User: The target is the bacterial large ribosomal subunit protein uL30. The site is mostly loops, where lysines and an arginine surround a few hydrophobic side chains and exposed backbone. How can a helical minibinder satisfy all of these at once?

Target sequence: MTEKKVTFFYVKQVKSTIARPKDQKATIKGMGLGKLNKIVKLADTPAARGMQQKVHHLTVVVDEAEYTAYTAK

Starting binder: QNRIKRIIKKIYEMIINYLEKAGDRPISADEFNDFIDDLMKIYALSEDELDELEDILDDRFGDVFEDLVKAKSKKEREAPVKKLSILFNKFINQ

Predicted starting complex, target first:
Amino acid sequence: MTEKKVTFFYVKQVKSTIARPKDQKATIKGMGLGKLNKIVKLADTPAARGMQQKVHHLTVVVDEAEYTAYTAK
Amino acid sequence: QNRIKRIIKKIYEMIINYLEKAGDRPISADEFNDFIDDLMKIYALSEDELDELEDILDDRFGDVFEDLVKAKSKKEREAPVKKLSILFNKFINQ
Repeated sequence: MTEKKVTFFYVKQVKSTIARPKDQKATIKGMGLGKLNKIVKLADTPAARGMQQKVHHLTVVVDEAEYTAYTAK
Repeated sequence: QNRIKRIIKKIYEMIINYLEKAGDRPISADEFNDFIDDLMKIYALSEDELDELEDILDDRFGDVFEDLVKAKSKKEREAPVKKLSILFNKFINQ
């Protein structure tokens, strides 16, 4: 039986929070986002997935290659 | 800094025109957010310039923008439009 490793997923902010309700702004900040085009690495947990789903209209899930290119800047 | 002020002046003018064309049609938060995001894309902004523009729009005008999208008619929008004009004039004249 192999030990399960912590997995991650990556979220990019593709829309600003301008004029959005304050609870959506707080969720974006709680994810470590807050700036257009920022990409964050999140532990793949139900809580993190729930945050992304709450703001799915402002974000997209991206792959590791895109995150790596973002961090190489 | 002078470029960001010019951009914000143009964004303000576009917002006023957009609100006048909307008349009594409500403007949702989704619609207004998309409109503002599209306006920011018109300019070839560096990452630092985009960050500064987002911060200014959110910090100085964010509460008024929320009031604009809560209004259900042209009449309800009159107060936040006046507040927007005041905040914009204070910003551009400092």

Advisor: The starting design uses helices 2 and 3. Its acidic residues pair with the target's K15, R20, K22, K25 and K35, while hydrophobic ones cover I18, A19 and L36. The binder's N33, D37 and E54 hydrogen-bond to the target's backbone. All structures and outcomes here are computed predictions, not measurements of affinity.

User: What does D58→N do to the binder?

Advisor: Predicted binding is about the same, so D58 stays. On helix 3, the aspartate forms a salt bridge with the target's K25. Asparagine instead hydrogen-bonds to K25 and T17 and rests against I18, which may compensate for the lost charge.

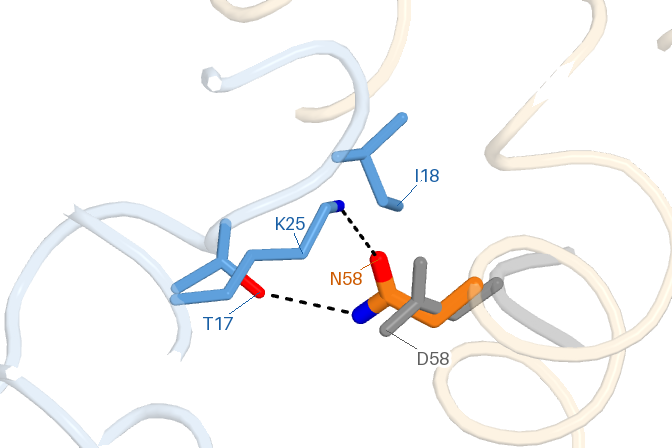
D58→N beside T17, I18 and K25, with the old side chain gray, the new one orange and target residues blue. In every panel, a dashed line is a polar contact in that particular model; the text goes by what most predictions agree on, which may be fewer bonds.

User: And N33→T/M40→F/E47→K/V69→F?

Advisor: This variant scores below the starting design and cannot be placed confidently on the target. Originally, N33 hydrogen-bonds to the target's S16, I18 and R20, M40 lies against I18, V69 grazes A19, and E47 has no lasting contact. Disrupted hydrogen bonds, bulky rings or added positive charge could each be responsible.

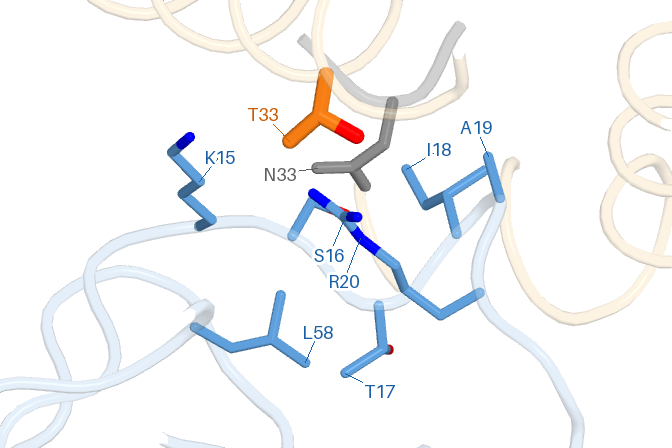
N33→T near the target's S16, I18 and R20.

User: What about F32→Y alone?

Advisor: It is predicted to weaken binding. F32, on helix 2, sits against the target's A19, whereas the tyrosine variant has no reliable binding geometry. The added hydroxyl may be hard to accommodate at this nonpolar contact.

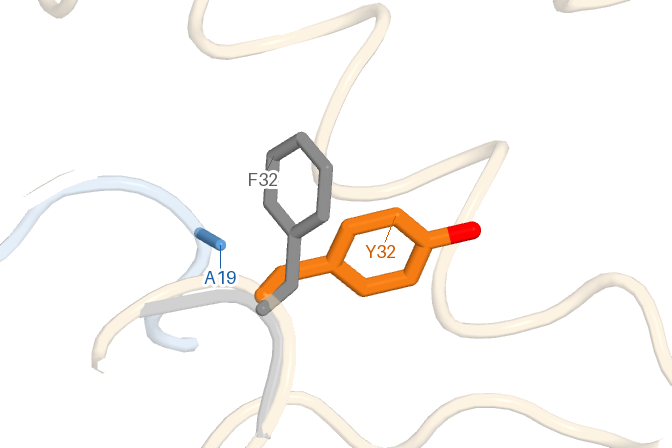
F32→Y next to the target's A19.

User: How does N33→Y fare?

Advisor: It ranks lower, and its position on the target is uncertain. Asparagine reaches the backbone of the target's S16 and I18 from helix 2, and a large ring probably cannot fit so close to that loop.

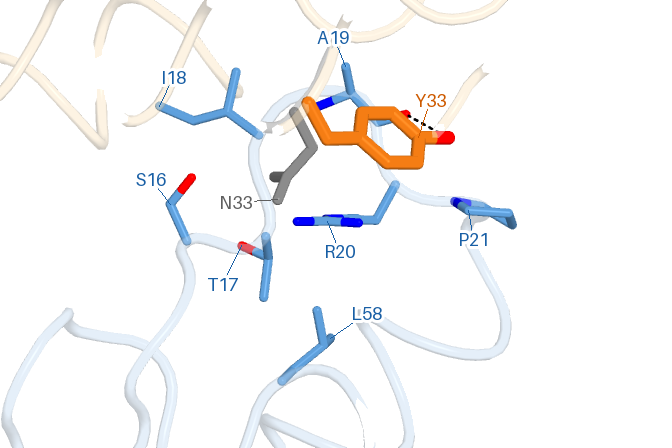
N33→Y alongside the target's S16 to P21.

User: What happens with A29→F?

Advisor: The ranking hardly moves, and alanine is kept. A29 only brushes the target's A19 and R20, while phenylalanine settles against A19 and P21. The binder's E66 also loses its salt bridge to K22, possibly offsetting the new packing.

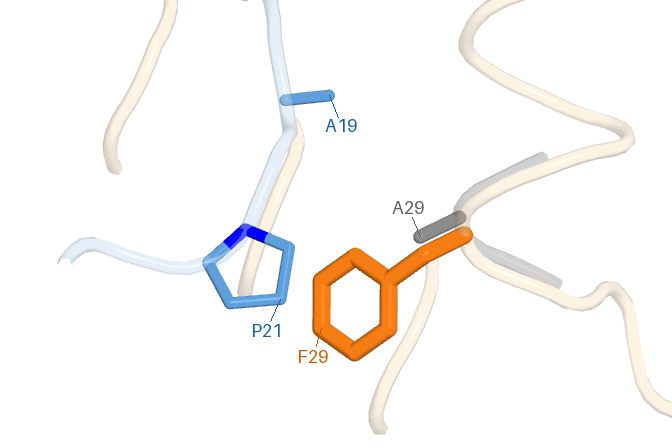
A29→F with the target's A19 and P21.

User: And E47→Q?

Advisor: Predicted binding is stronger, making this the best design so far. Glutamate at this helix 3 position has no steady partner, but glutamine hydrogen-bonds to the target's N37 and the backbone of L36. An amide can donate hydrogen bonds as well as accept them, which probably suits these neutral partners. The gain comes even though the binder's D51 loses its salt bridge to K35.

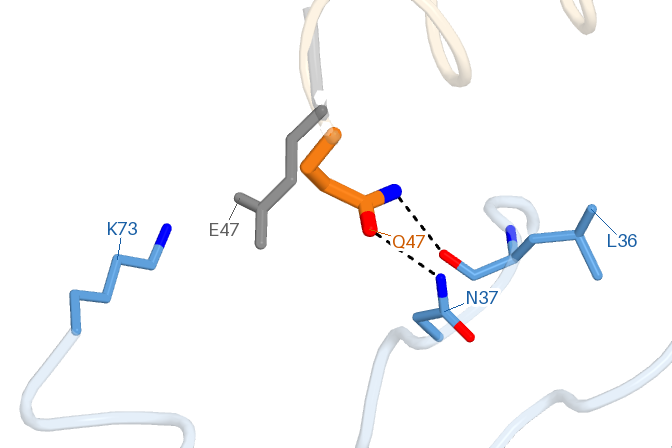
E47→Q near the target's L36 and N37.

User: With Q47 in place, what does N33→D do?

Advisor: It scores below the best design so far. Aspartate replaces asparagine's hydrogen-bonding pattern with bonds to the backbone of the target's I18, A19 and R20, plus a salt bridge to R20. The binder's D34 also pairs with R20, but I36 and M40 lose contact with I18. The added charge pairing seems to cost more valuable hydrophobic packing.

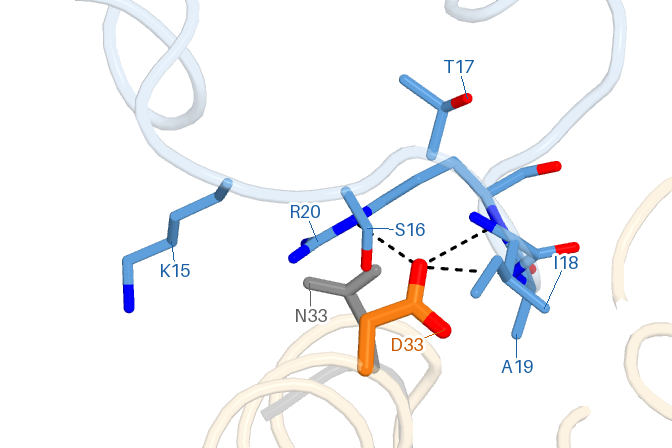
N33→D beside the target's I18, A19 and R20.

User: What about N33→S?

Advisor: Serine ranks higher and joins Q47 in the best design so far. It gives up asparagine's bonds to the target's S16 but keeps those to R20 and the I18 backbone. Meanwhile, the binder's D34 and D37 gain salt bridges to R20, and D58 packs against I18. A smaller, neutral side chain may let its neighbours fit the loop better.

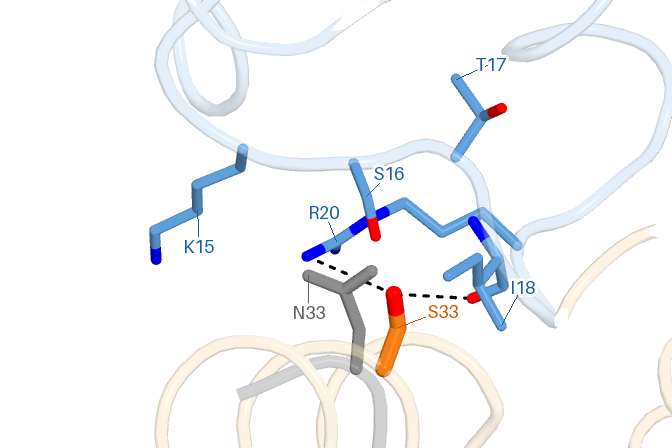
N33→S near the target's S16, I18 and R20.

User: How does L39→Q/E54→M/K75→R/K82→R compare?

Advisor: Predicted binding is weaker. Of these binder positions, only 54, on helix 3, steadily touches the target. Glutamate lies against I18, K35 and L36 and hydrogen-bonds to the L36 backbone. Methionine touches S16, I18 and L36 but loses that bond, and the binder's D58 leaves I18. The missing hydrogen bond is a plausible cause, though the other mutations could affect the fold.

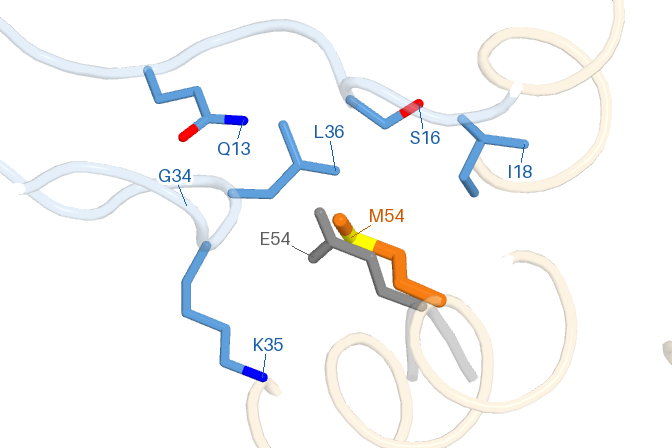
E54→M among the target's S16, I18, K35 and L36.

User: And I42→F?

Advisor: It scores level with the best design so far and is not kept. Neither side chain at this helix 2 position makes steady contact with the target.

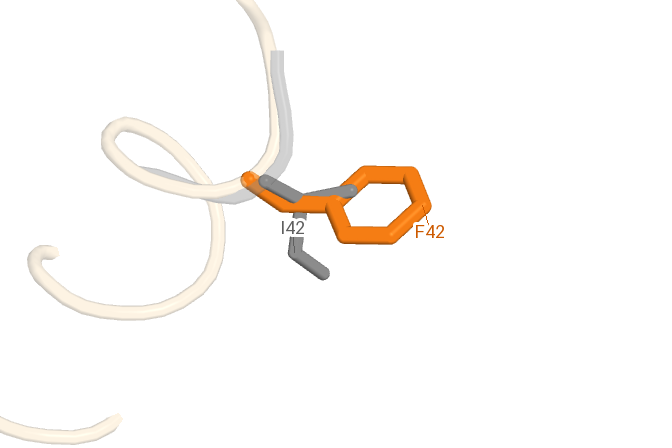
I42→F, with no target residue close enough to be drawn.

User: What does S33→E do?

Advisor: It is predicted to weaken binding greatly. Glutamate hydrogen-bonds to the target's S16 and the backbone of I18 and A19, but serine's bond to R20 is gone. The binder's D34 and D37 lose their salt bridges to R20, and D37 no longer packs against S16. As with aspartate, an acid here appears to make its own contacts at its neighbours' expense.

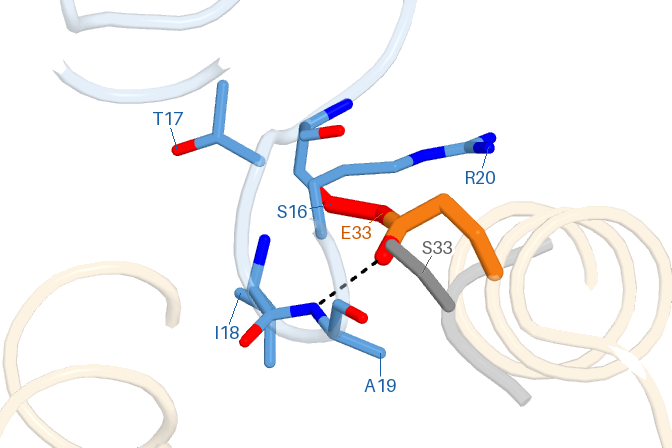
S33→E beside the target's S16, I18, A19 and R20.

User: What about E66→M?

Advisor: Predicted binding is essentially unchanged, so E66 stays. This helix 3 position trades a salt bridge with the target's K22 for nonpolar contact with A19, apparently an even exchange.

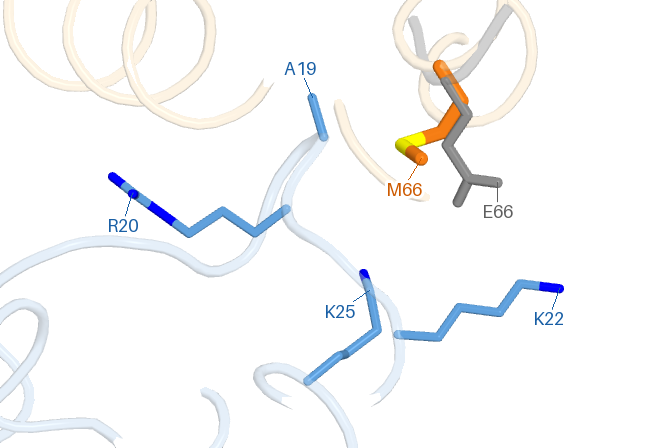
E66→M near the target's A19 and K22.

User: And D30→L/F32→W/F65→A/E66→A?

Advisor: The variant ranks far lower, with no dependable placement on the target. It removes the acids that pair with the target's R20 and K22, enlarges the ring against A19, and strips away the ring against I18. Reshaping that hydrophobic cover may be costly, but no single mutation can be blamed.

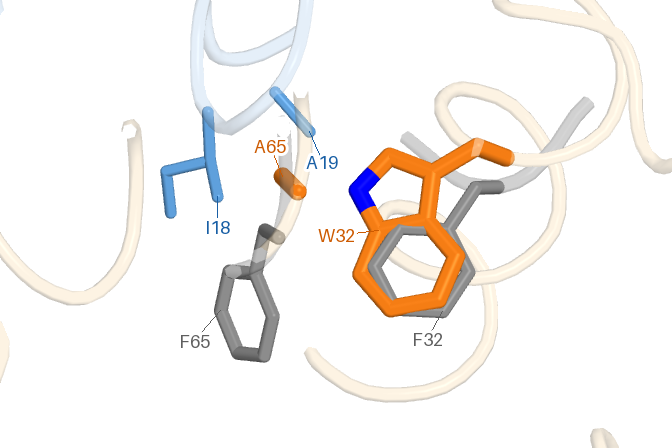
F65→A and F32→W near the target's I18 and A19, with the variant laid onto the earlier design's pose.

User: How does E54→Q fare?

Advisor: It ranks about the same and is not carried forward. Glutamine loses glutamate's contact with the target's I18 but still packs against K35 and L36 and hydrogen-bonds to the L36 backbone. Together with the methionine variant, this suggests that hydrogen bonding matters more here than charge.

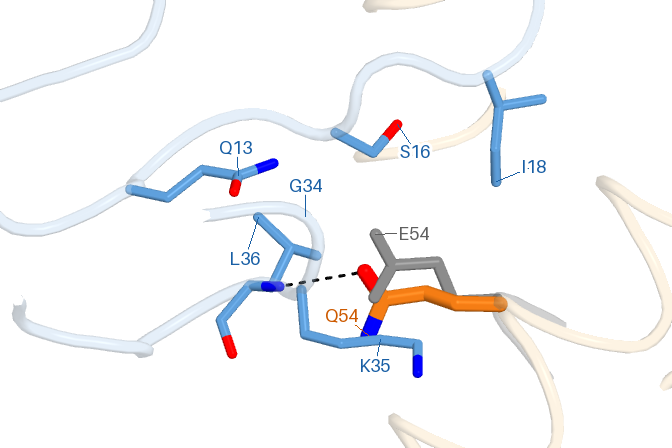
E54→Q with the target's I18, K35 and L36.

User: What happens with D30→P/L45→R/D58→E/E66→M?

Advisor: The combination is predicted to strengthen binding and becomes the best design so far. P30 only skims the target's R20, losing aspartate's salt bridge, and the binder's D37 loses its bridge to R20 too. E58 keeps the pairing with K25 but leaves I18, and M66 swaps the K22 bridge for packing against A19 and R20. Loop position 45 has no steady contact before or after. These contacts do not readily explain the gain, and E66→M alone makes little difference.

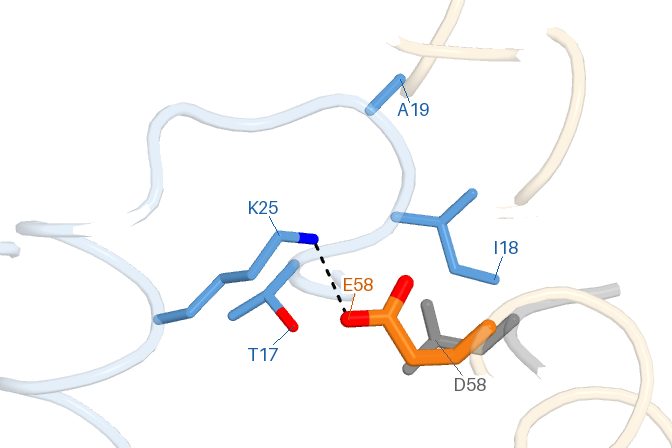
D58→E near the target's I18 and K25.

User: And D34→A/D37→G/Q47→S/M66→Y?

Advisor: It scores far below the best design so far, and no trustworthy complex emerges. Before the change, D34 pairs with the target's K15 and R20, D37 hydrogen-bonds to S16, Q47 bonds to L36 and N37, and M66 covers A19 and R20. Removing or shortening so many polar anchors probably hurts, and glycine may loosen helix 2, but the effects cannot be separated.

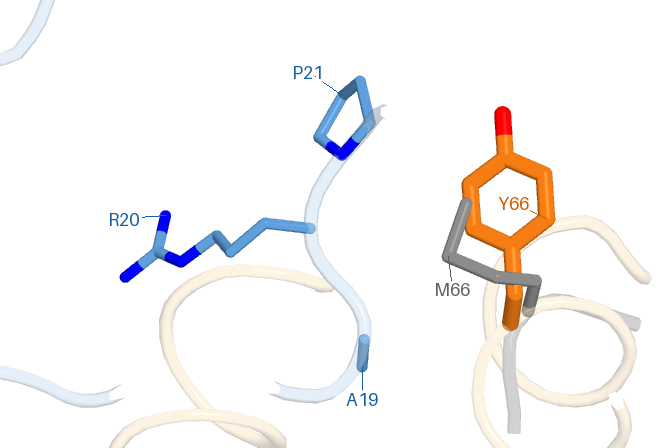
M66→Y beside the target's A19, R20 and P21.

User: Which design is best overall?

Advisor: The one carrying D30→P/N33→S/L45→R/E47→Q/D58→E/E66→M. It ranks far higher than the start, and its interface is predicted with confidence.

Final binder: QNRIKRIIKKIYEMIINYLEKAGDRPISAPEFSDFIDDLMKIYARSQDELDELEDILEDRFGDVFMDLVKAKSKKEREAPVKKLSILFNKFINQ

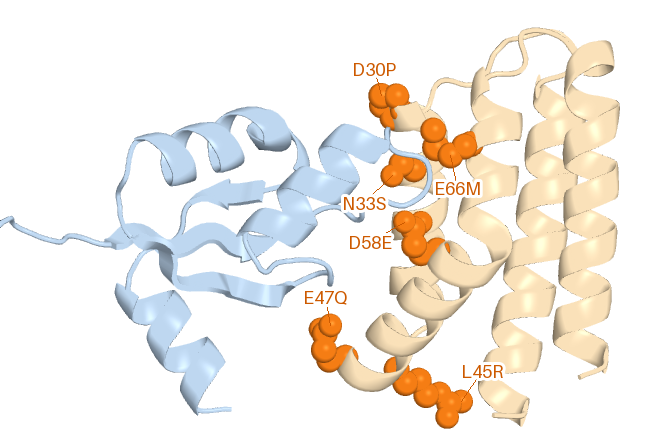
The final complex, with the target pale blue, the binder pale orange and side chains that differ from the start as orange spheres.

User: So what does this target want from a binder?

Advisor: The predictions favor a small, neutral hydrogen-bonding residue at binder position 33, with serine the best tried, and glutamine at 47 to reach the target's L36 backbone and N37. At 54, glutamate and glutamine both supply a hydrogen bond to the L36 backbone.

The best design covers the target's I18 with I36, M40 and F65, its A19 with F32 and M66, and its L36 with L50. Around them, the binder's D37 bonds to S16, D34 pairs with K15 and R20, D55 with K35, and E58 with K25. Several of these are never tested alone, and the charges at 54, 58 and 66 each appear dispensable.

The predictions disfavor acids or a bulky ring at 33, tyrosine at 32, and removing several anchoring side chains together. Even on this basic surface, an extra salt bridge can rank lower when it comes with lost packing around the target's I18.